Substitutions in a minibinder against a bacterial PPC domain-containing protein

The target was a PPC domain-containing protein from bacteria, with the sequence: MKKYMGYEFGRFMILNLKRDDLLLETIEKELKKSGIKNALLTSAIGSLQKVVLHRVVGTGREPEDEFVTLEKPMELASLQGMVLDGKAHFHMVVSDVEQSYTGHLEPGTKVLYLGEVSLVELKGVSLTREKNEDNIGMIVEKEEEN

The starting design, an 85-residue minibinder, had the sequence: SSRQIEQAQEYFNDLLDIAERYRENGSPEEMEFIADQIMDAIERVIHQVKRLAEDGDEDAQEVLDEMTERYDDVKEEFKEVIKNN

Predicted starting complex, target first:
Amino acid sequence: MKKYMGYEFGRFMILNLKRDDLLLETIEKELKKSGIKNALLTSAIGSLQKVVLHRVVGTGREPEDEFVTLEKPMELASLQGMVLDGKAHFHMVVSDVEQSYTGHLEPGTKVLYLGEVSLVELKGVSLTREKNEDNIGMIVEKEEEN
Amino acid sequence: SSRQIEQAQEYFNDLLDIAERYRENGSPEEMEFIADQIMDAIERVIHQVKRLAEDGDEDAQEVLDEMTERYDDVKEEFKEVIKNN
Repeated sequence: MKKYMGYEFGRFMILNLKRDDLLLETIEKELKKSGIKNALLTSAIGSLQKVVLHRVVGTGREPEDEFVTLEKPMELASLQGMVLDGKAHFHMVVSDVEQSYTGHLEPGTKVLYLGEVSLVELKGVSLTREKNEDNIGMIVEKEEEN
Repeated sequence: SSRQIEQAQEYFNDLLDIAERYRENGSPEEMEFIADQIMDAIERVIHQVKRLAEDGDEDAQEVLDEMTERYDDVKEEFKEVIKNN
């Protein structure tokens, strides 16, 4: 286990996404435009017309995943995670009229009617993710040369 | 499994379609940003297929070779567009 501590939040960002907006891409784009590199996702809900996610299907040392594409009306019930070094790592729960699906949010996920997303900037940290020997992205401190 | 390969191919093609749409209609800033996101996603898909090929799946190896070639072409196309804008 590794621990990283911060003591201050910065700006809030609220995004109101509309039909055909790409969920993950829009979030990362708006953070980059604002110069926010590290953020906590505080809330996300809405409706989606297309969901792309990946999920774990194995128990070996290196993760084994599958990609799932769903093109149907779906509710975005939950989105959780952090943006570090400008890269989002979010897990989601979505549902159609019959069941729920859970996994890692991937590009290509698209809004149906609306999306409401809020984030808060994390200050006092400089973090990124690096693959370890098992190809698992672990949080590490970002090295600065300046 | 052949299901995992088919899912990976479907998503790979979706990512190429997204990239094409932005290449045709996006601003230079959108193009650079989308290229970065799409490239990262494509690399994750290729890595998943590479793992299946390393486990001895001959169909996965064929798909991996095809994906890798198409990915190299897409990288070059984005470099050309960004460089010319």

All structures and binding effects described here were predicted by computation, and none is an experimental finding.

In the first trial, the p.Gln4Lys and p.Asp40Trp variant was predicted to interact far more weakly with the target than the starting design. Binder Gln4 had formed a hydrogen bond with target Glu64, and binder Asp40 a salt bridge with target Lys87. The variant could not be placed on the target with confidence, so its contacts were unknown. Exchanging a small acid for a bulky aromatic beside a lysine may have been costly, but the two effects could not be separated. The starting sequence remained the working design.

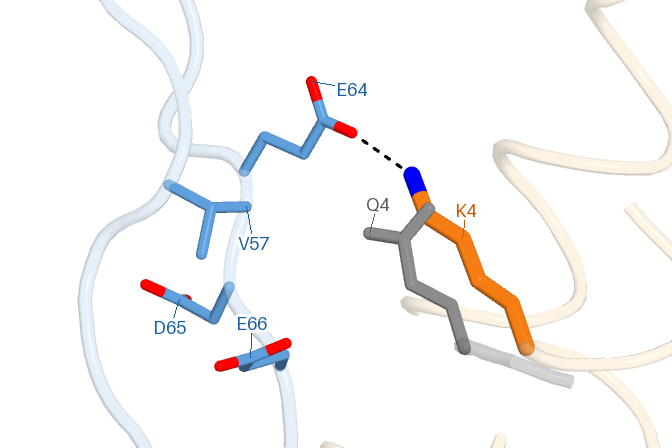
The p.Gln4Lys site with target Val57, Glu64, Asp65 and Glu66, showing the old side chain in gray, the new one in orange and target residues in blue. The close-ups each come from a single predicted structure, whose polar contacts are dashed; the discussion ignores those that don't recur across predictions.

The second trial evaluated p.Phe33Leu with p.Arg51Val, and the result was a tighter predicted binder than the working design. On the binder's second helix, Phe33 had rested against target Glu28, Lys29 and Lys32, and leucine kept contact with the lysines, whose long hydrocarbon stems can accommodate a nonpolar neighbor. Binder Arg51 had formed a salt bridge with target Glu62 and hydrogen bonds to the backbone of Glu62 and Pro63, whereas valine only grazed that loop. Binder Gln48 gained contact with target Glu64, and binder Glu54 came near the similarly charged target Glu62. These mostly lost or unfavorable contacts did not explain the gain. Both substitutions were carried forward.

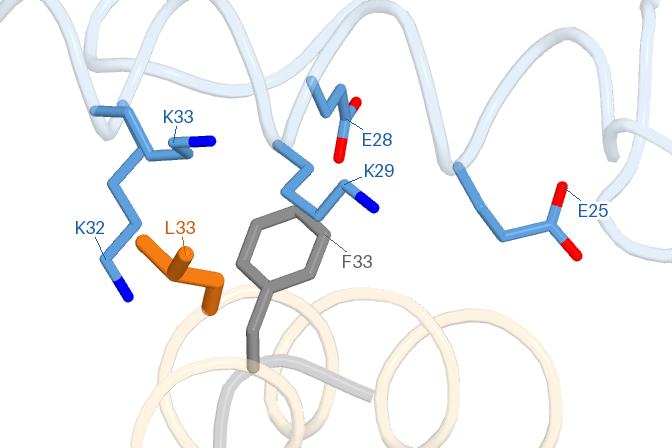
The p.Phe33Leu site with target Glu25, Glu28, Lys29, Lys32 and Lys33.

With p.Ile18Met installed in the third trial, the binder proved superior in predicted affinity. Ile18, on the binder's first helix, had scarcely reached target Gly108, but methionine settled against both Pro107 and Gly108. Its longer, unbranched side chain probably covered this loop better. Elsewhere, binder Val51 met target Glu64, binder Arg21 no longer lay near the positive charge of target Lys110, and binder Tyr22 lost contact with target Leu22. The substitution joined the working design.

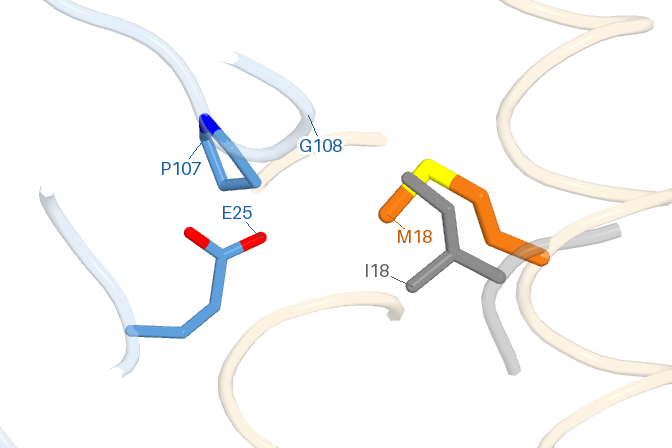
The p.Ile18Met site with target Glu25, Pro107 and Gly108.

In the p.Glu30Gln variant of the fourth trial, the modelled interaction was weakened. Binder Glu30 had lain against target Lys29, while glutamine made only marginal contact. Because the two side chains are similar in size, the likely cause was that removing the charge loosened the association with the lysine and supplied nothing in its place. Glu30 was retained.

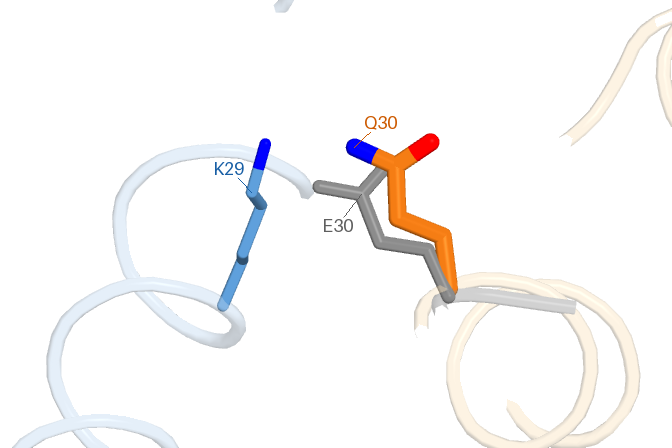
The p.Glu30Gln site with target Lys29.

The fifth trial tested p.Tyr11Thr with p.Arg44Met, which gave a far looser predicted binder. Binder Tyr11 had spanned target Val52, Phe67 and Glu106 and formed a hydrogen bond to the backbone of Pro107, while binder Arg44 had made a salt bridge with target Glu106. No reliable binding arrangement emerged for the variant. Threonine is probably too short to replace the aromatic ring, and methionine cannot form a salt bridge, so either change could have been responsible. Neither was kept.

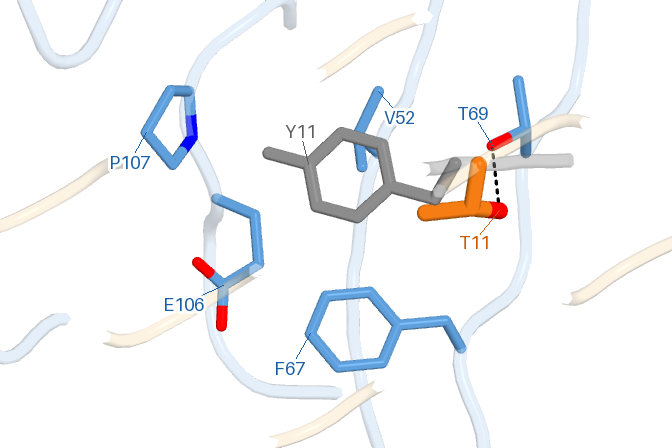
The p.Tyr11Thr site with target Val52, Phe67, Thr69, Glu106 and Pro107.

Carrying p.Gln7Gly and p.Ser27Asp, the binder in the sixth trial was predicted to be superior. Binder Gln7 had leaned on target Phe67, a contact that glycine all but gave up. Binder position 27 lay in a loop and had no persistent target contact as either serine or aspartate. Binder Val51 also lost its contact with target Glu64. The contacts offered no explanation for the improvement, particularly as glycine usually destabilizes a helix. Both substitutions entered the working design.

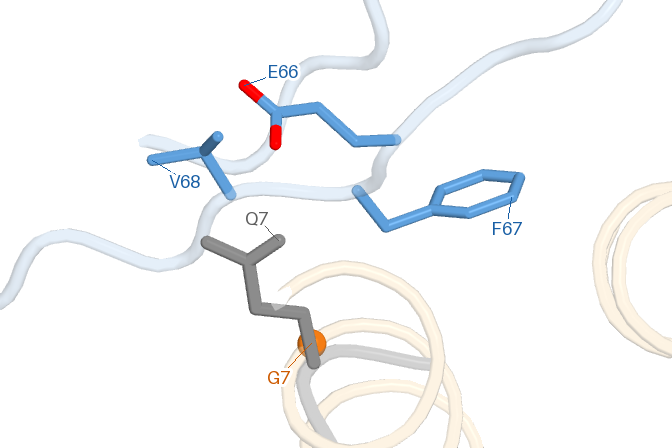
The p.Gln7Gly site with target Glu66, Phe67 and Val68.

In the seventh trial, the p.Asp55Lys variant roughly preserved the predicted interaction. Binder Asp55, on the second helix, had placed a negative charge near target Glu64, and lysine turned that pairing into a salt bridge. The apparent improvement in chemistry brought no clear benefit, perhaps because water screens such charge pairs. The working design was unchanged.

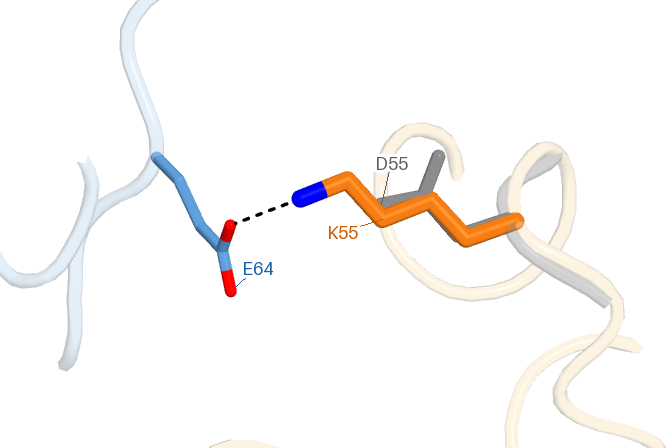
The p.Asp55Lys site with target Glu64.

The eighth trial combined p.Gln37Ile with p.Asp55Lys and produced a tighter binder in the prediction. Binder Gln37 had contacted target Glu25 and formed a hydrogen bond with Glu28. Isoleucine gave up that bond but lay against both glutamates and also reached target Pro107. Binder Lys55 again paired with target Glu64. Since the lysine alone had made little difference, the gain pointed to Ile37, possibly helped by the lysine, and suggested that nonpolar coverage here was worth more than the hydrogen bond. Both were carried forward.

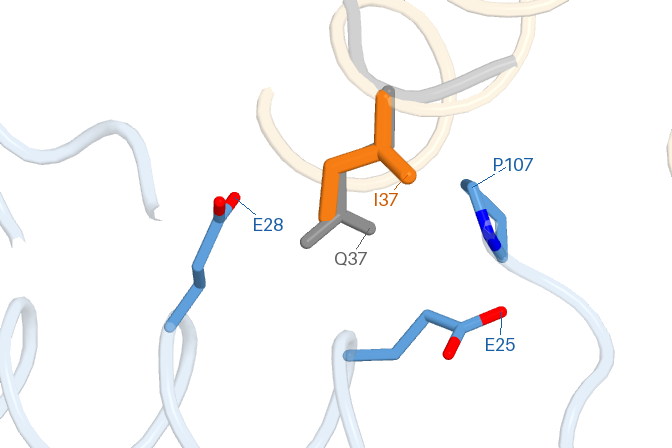
The p.Gln37Ile site with target Glu25, Glu28 and Pro107.

With p.Tyr22Ile and p.Leu33Arg in place, the ninth trial yielded a binder of inferior predicted affinity. Binder Tyr22, which touched target Leu22 again in the working design, gave way to an isoleucine with no lasting contact. Binder Leu33 had rested against target Lys29 and Lys32, but arginine contacted only Lys29. Nearby, binder Glu30 lost its packing with target Lys29, binder Asp36 its salt bridge with target Lys87, and binder Ile37 its contact with target Glu28. A positive charge among lysines could have disturbed this region, although the change at position 22 may also have contributed. Both were discarded.

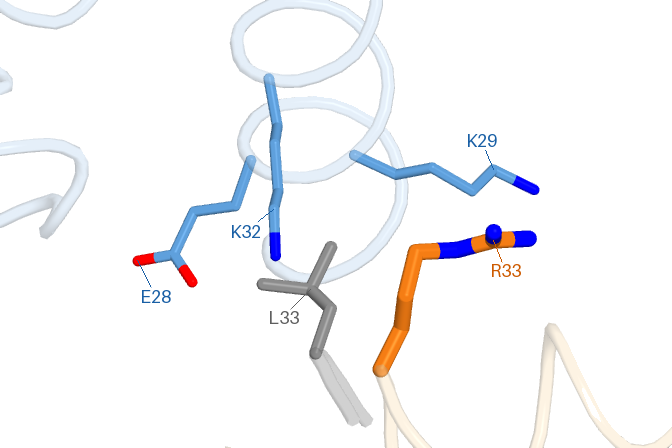
The p.Leu33Arg site with target Glu28, Lys29 and Lys32.

In the p.Glu10Asp variant of the tenth trial, the computed interaction was essentially preserved. Binder Glu10 had only brushed target Thr69, and the shorter aspartate made no regular contact with the target. This first-helix position therefore appeared to contribute little, and the substitution was not adopted.

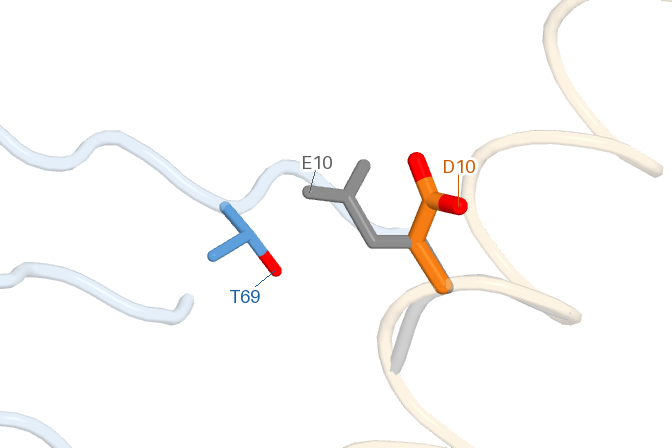
The p.Glu10Asp site with target Thr69.

The eleventh trial examined p.Asp40Glu with p.Glu54Gln, and the binder was predicted to be about as tight as the working design. Glutamate at binder position 40 maintained the salt bridge with target Lys87 and added packing against it, suggesting that either acid could serve. Glutamine at binder position 54 removed a negative charge near target Glu62 and formed no stable contact of its own. Neither change was carried forward.

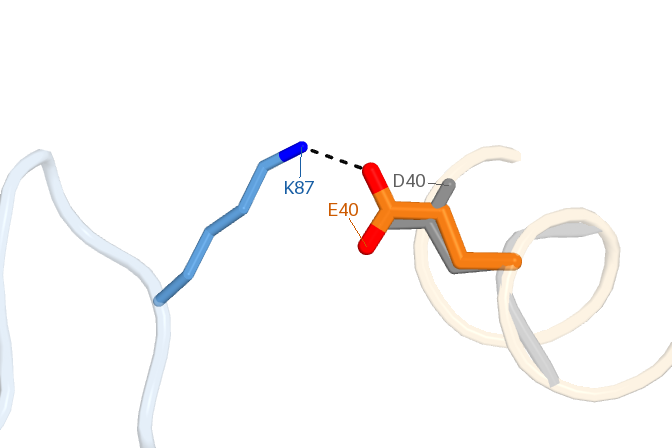
The p.Asp40Glu site with target Lys87.

With p.Gln4His and p.Glu30Trp introduced in the twelfth trial, the binder was equivalent in modelled affinity. Binder Gln4 had touched target Val57 and formed a hydrogen bond with Glu64. Histidine kept the Val57 contact and instead touched and hydrogen-bonded to Glu66. Binder Glu30 had both packing and a salt bridge with target Lys29, whereas tryptophan lay along Lys29, Lys32 and Lys33. The broad ring may have compensated for the lost charge as glutamine could not, though an offsetting effect of His4 was also possible. The working design was kept.

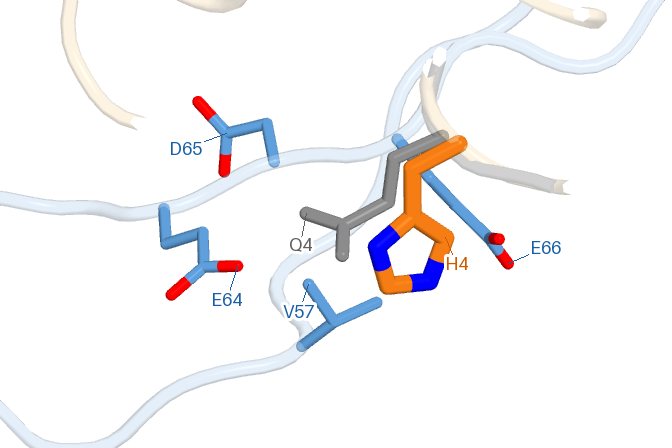
The p.Gln4His site with target Val57, Glu64, Asp65 and Glu66.

In the thirteenth trial, the p.Glu54Gln and p.Lys55Met variant left the predicted interaction about the same. Binder Gln54 removed the like-charge pairing with target Glu62 and made only faint contact with it. Binder Met55 replaced the salt bridge to target Glu64 with packing. Binder Gln4 gained a hydrogen bond to the backbone of target Asp65, while binder Gln48 lost one to that residue. The result was consistent with the salt bridge at position 55 being dispensable. Neither substitution was retained.

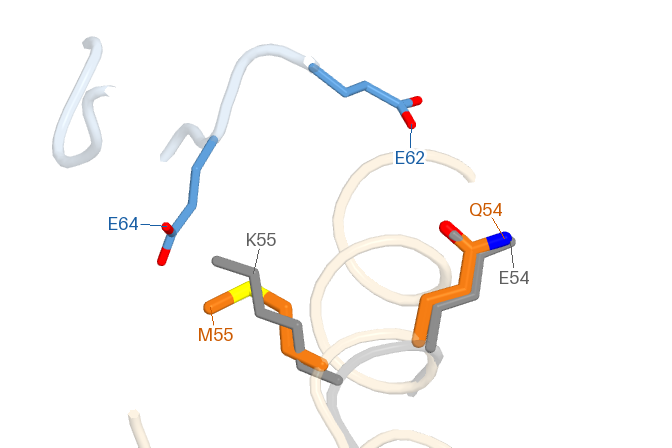
The p.Lys55Met and p.Glu54Gln sites with target Glu62 and Glu64.

The fourteenth trial assessed p.Leu52Thr with p.Glu54Asn, which gave a binder expected to be about as tight as the working design. Binder Leu52 had just reached target Glu64, and neither Thr52 nor Asn54 maintained a target contact. Removing the charge near target Glu62 again brought no evident gain, suggesting that this repulsion was weak. Both changes were set aside.

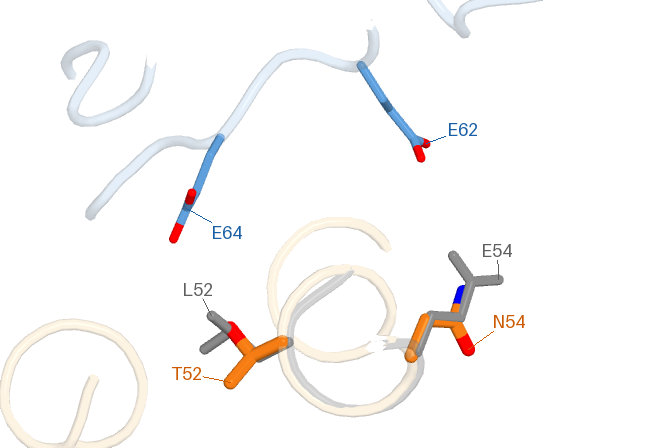
The p.Glu54Asn and p.Leu52Thr sites with target Glu62 and Glu64.

With p.Tyr22Trp installed, the fifteenth trial gave an equivalent predicted binder. Binder Tyr22 had rested against target Leu22, whereas the larger tryptophan hardly met it. This contact had also lapsed when Met18 was introduced, so it was probably a minor one. Tyr22 was retained.

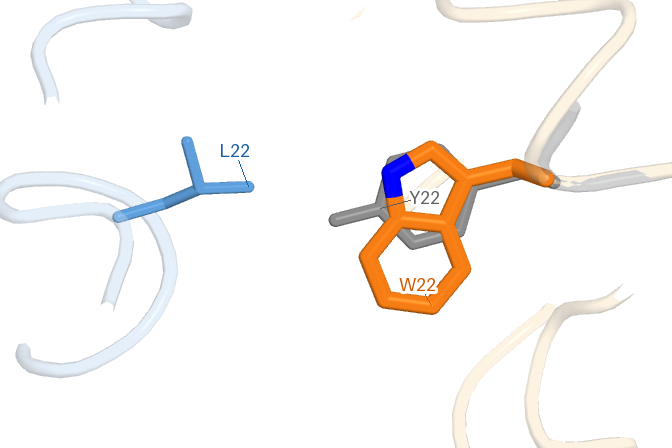
The p.Tyr22Trp site with target Leu22.

In the p.Arg3Gln and p.Ala41Glu variant of the sixteenth trial, the predicted interaction was greatly weakened. Binder Arg3 had formed a salt bridge with target Glu66 despite lying near target Arg55, and glutamine kept only a slight contact with Glu66. Binder Ala41 had sat against target Pro107. Glutamate kept that contact but brought a negative charge close to target Glu106. Binder Ile37 also lost contact with target Glu28, and binder Gln48 lost its packing with target Glu64 and a hydrogen bond to Asp65. Crowding and repulsion at position 41 were plausible causes, as was the lost salt bridge. Neither substitution was kept.

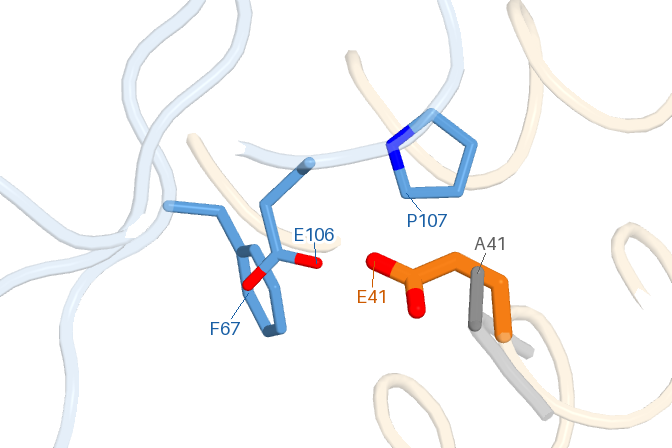
The p.Ala41Glu site with target Phe67, Glu106 and Pro107.

The best design overall came from the eighth trial and carried p.Gln7Gly, p.Ile18Met, p.Ser27Asp, p.Phe33Leu, p.Gln37Ile, p.Arg51Val and p.Asp55Lys. It was predicted to bind far better than the starting design, with a confidently modelled interface.

Its sequence was: SSRQIEGAQEYFNDLLDMAERYRENGDPEEMELIADIIMDAIERVIHQVKVLAEKGDEDAQEVLDEMTERYDDVKEEFKEVIKNN

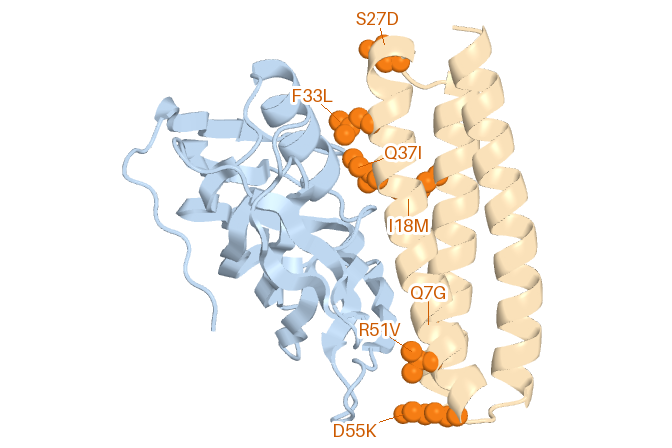
The whole final complex, with the target in pale blue, the binder in pale orange and side chains differing from the start as orange spheres.

Overall, the predictions favored nonpolar coverage around target Pro107, Gly108 and Phe67. The clearest support was for a long, flexible side chain at binder position 18 and a branched hydrophobic one at 37. Binder Tyr11 supplied an aromatic ring and a hydrogen bond across this surface, with the small Ala41 against target Pro107 and Val45 against target Phe67. Binder Leu33 covered target Lys29 and Lys32, while binder Gln4, His47 and Gln48 provided hydrogen bonds to the target's acidic Glu62 to Asp65 stretch.

The favored designs also matched the surrounding charges, with binder Arg3 and Arg44 facing target Glu66 and Glu106, and binder Asp14, Glu30, Asp36 and Asp40 facing target Lys50, Lys29 and Lys87. Binder positions 10, 52, 54 and 55 tolerated change, as did position 22 for another aromatic. The predictions argued directly against glutamine at 30. Less certainly, because each was tested in a pair, they argued against shrinking Tyr11, removing the charge of Arg3 or Arg44, or introducing lysine at 4, isoleucine at 22, a positive charge at 33, a bulky aromatic at 40 or an acid at 41.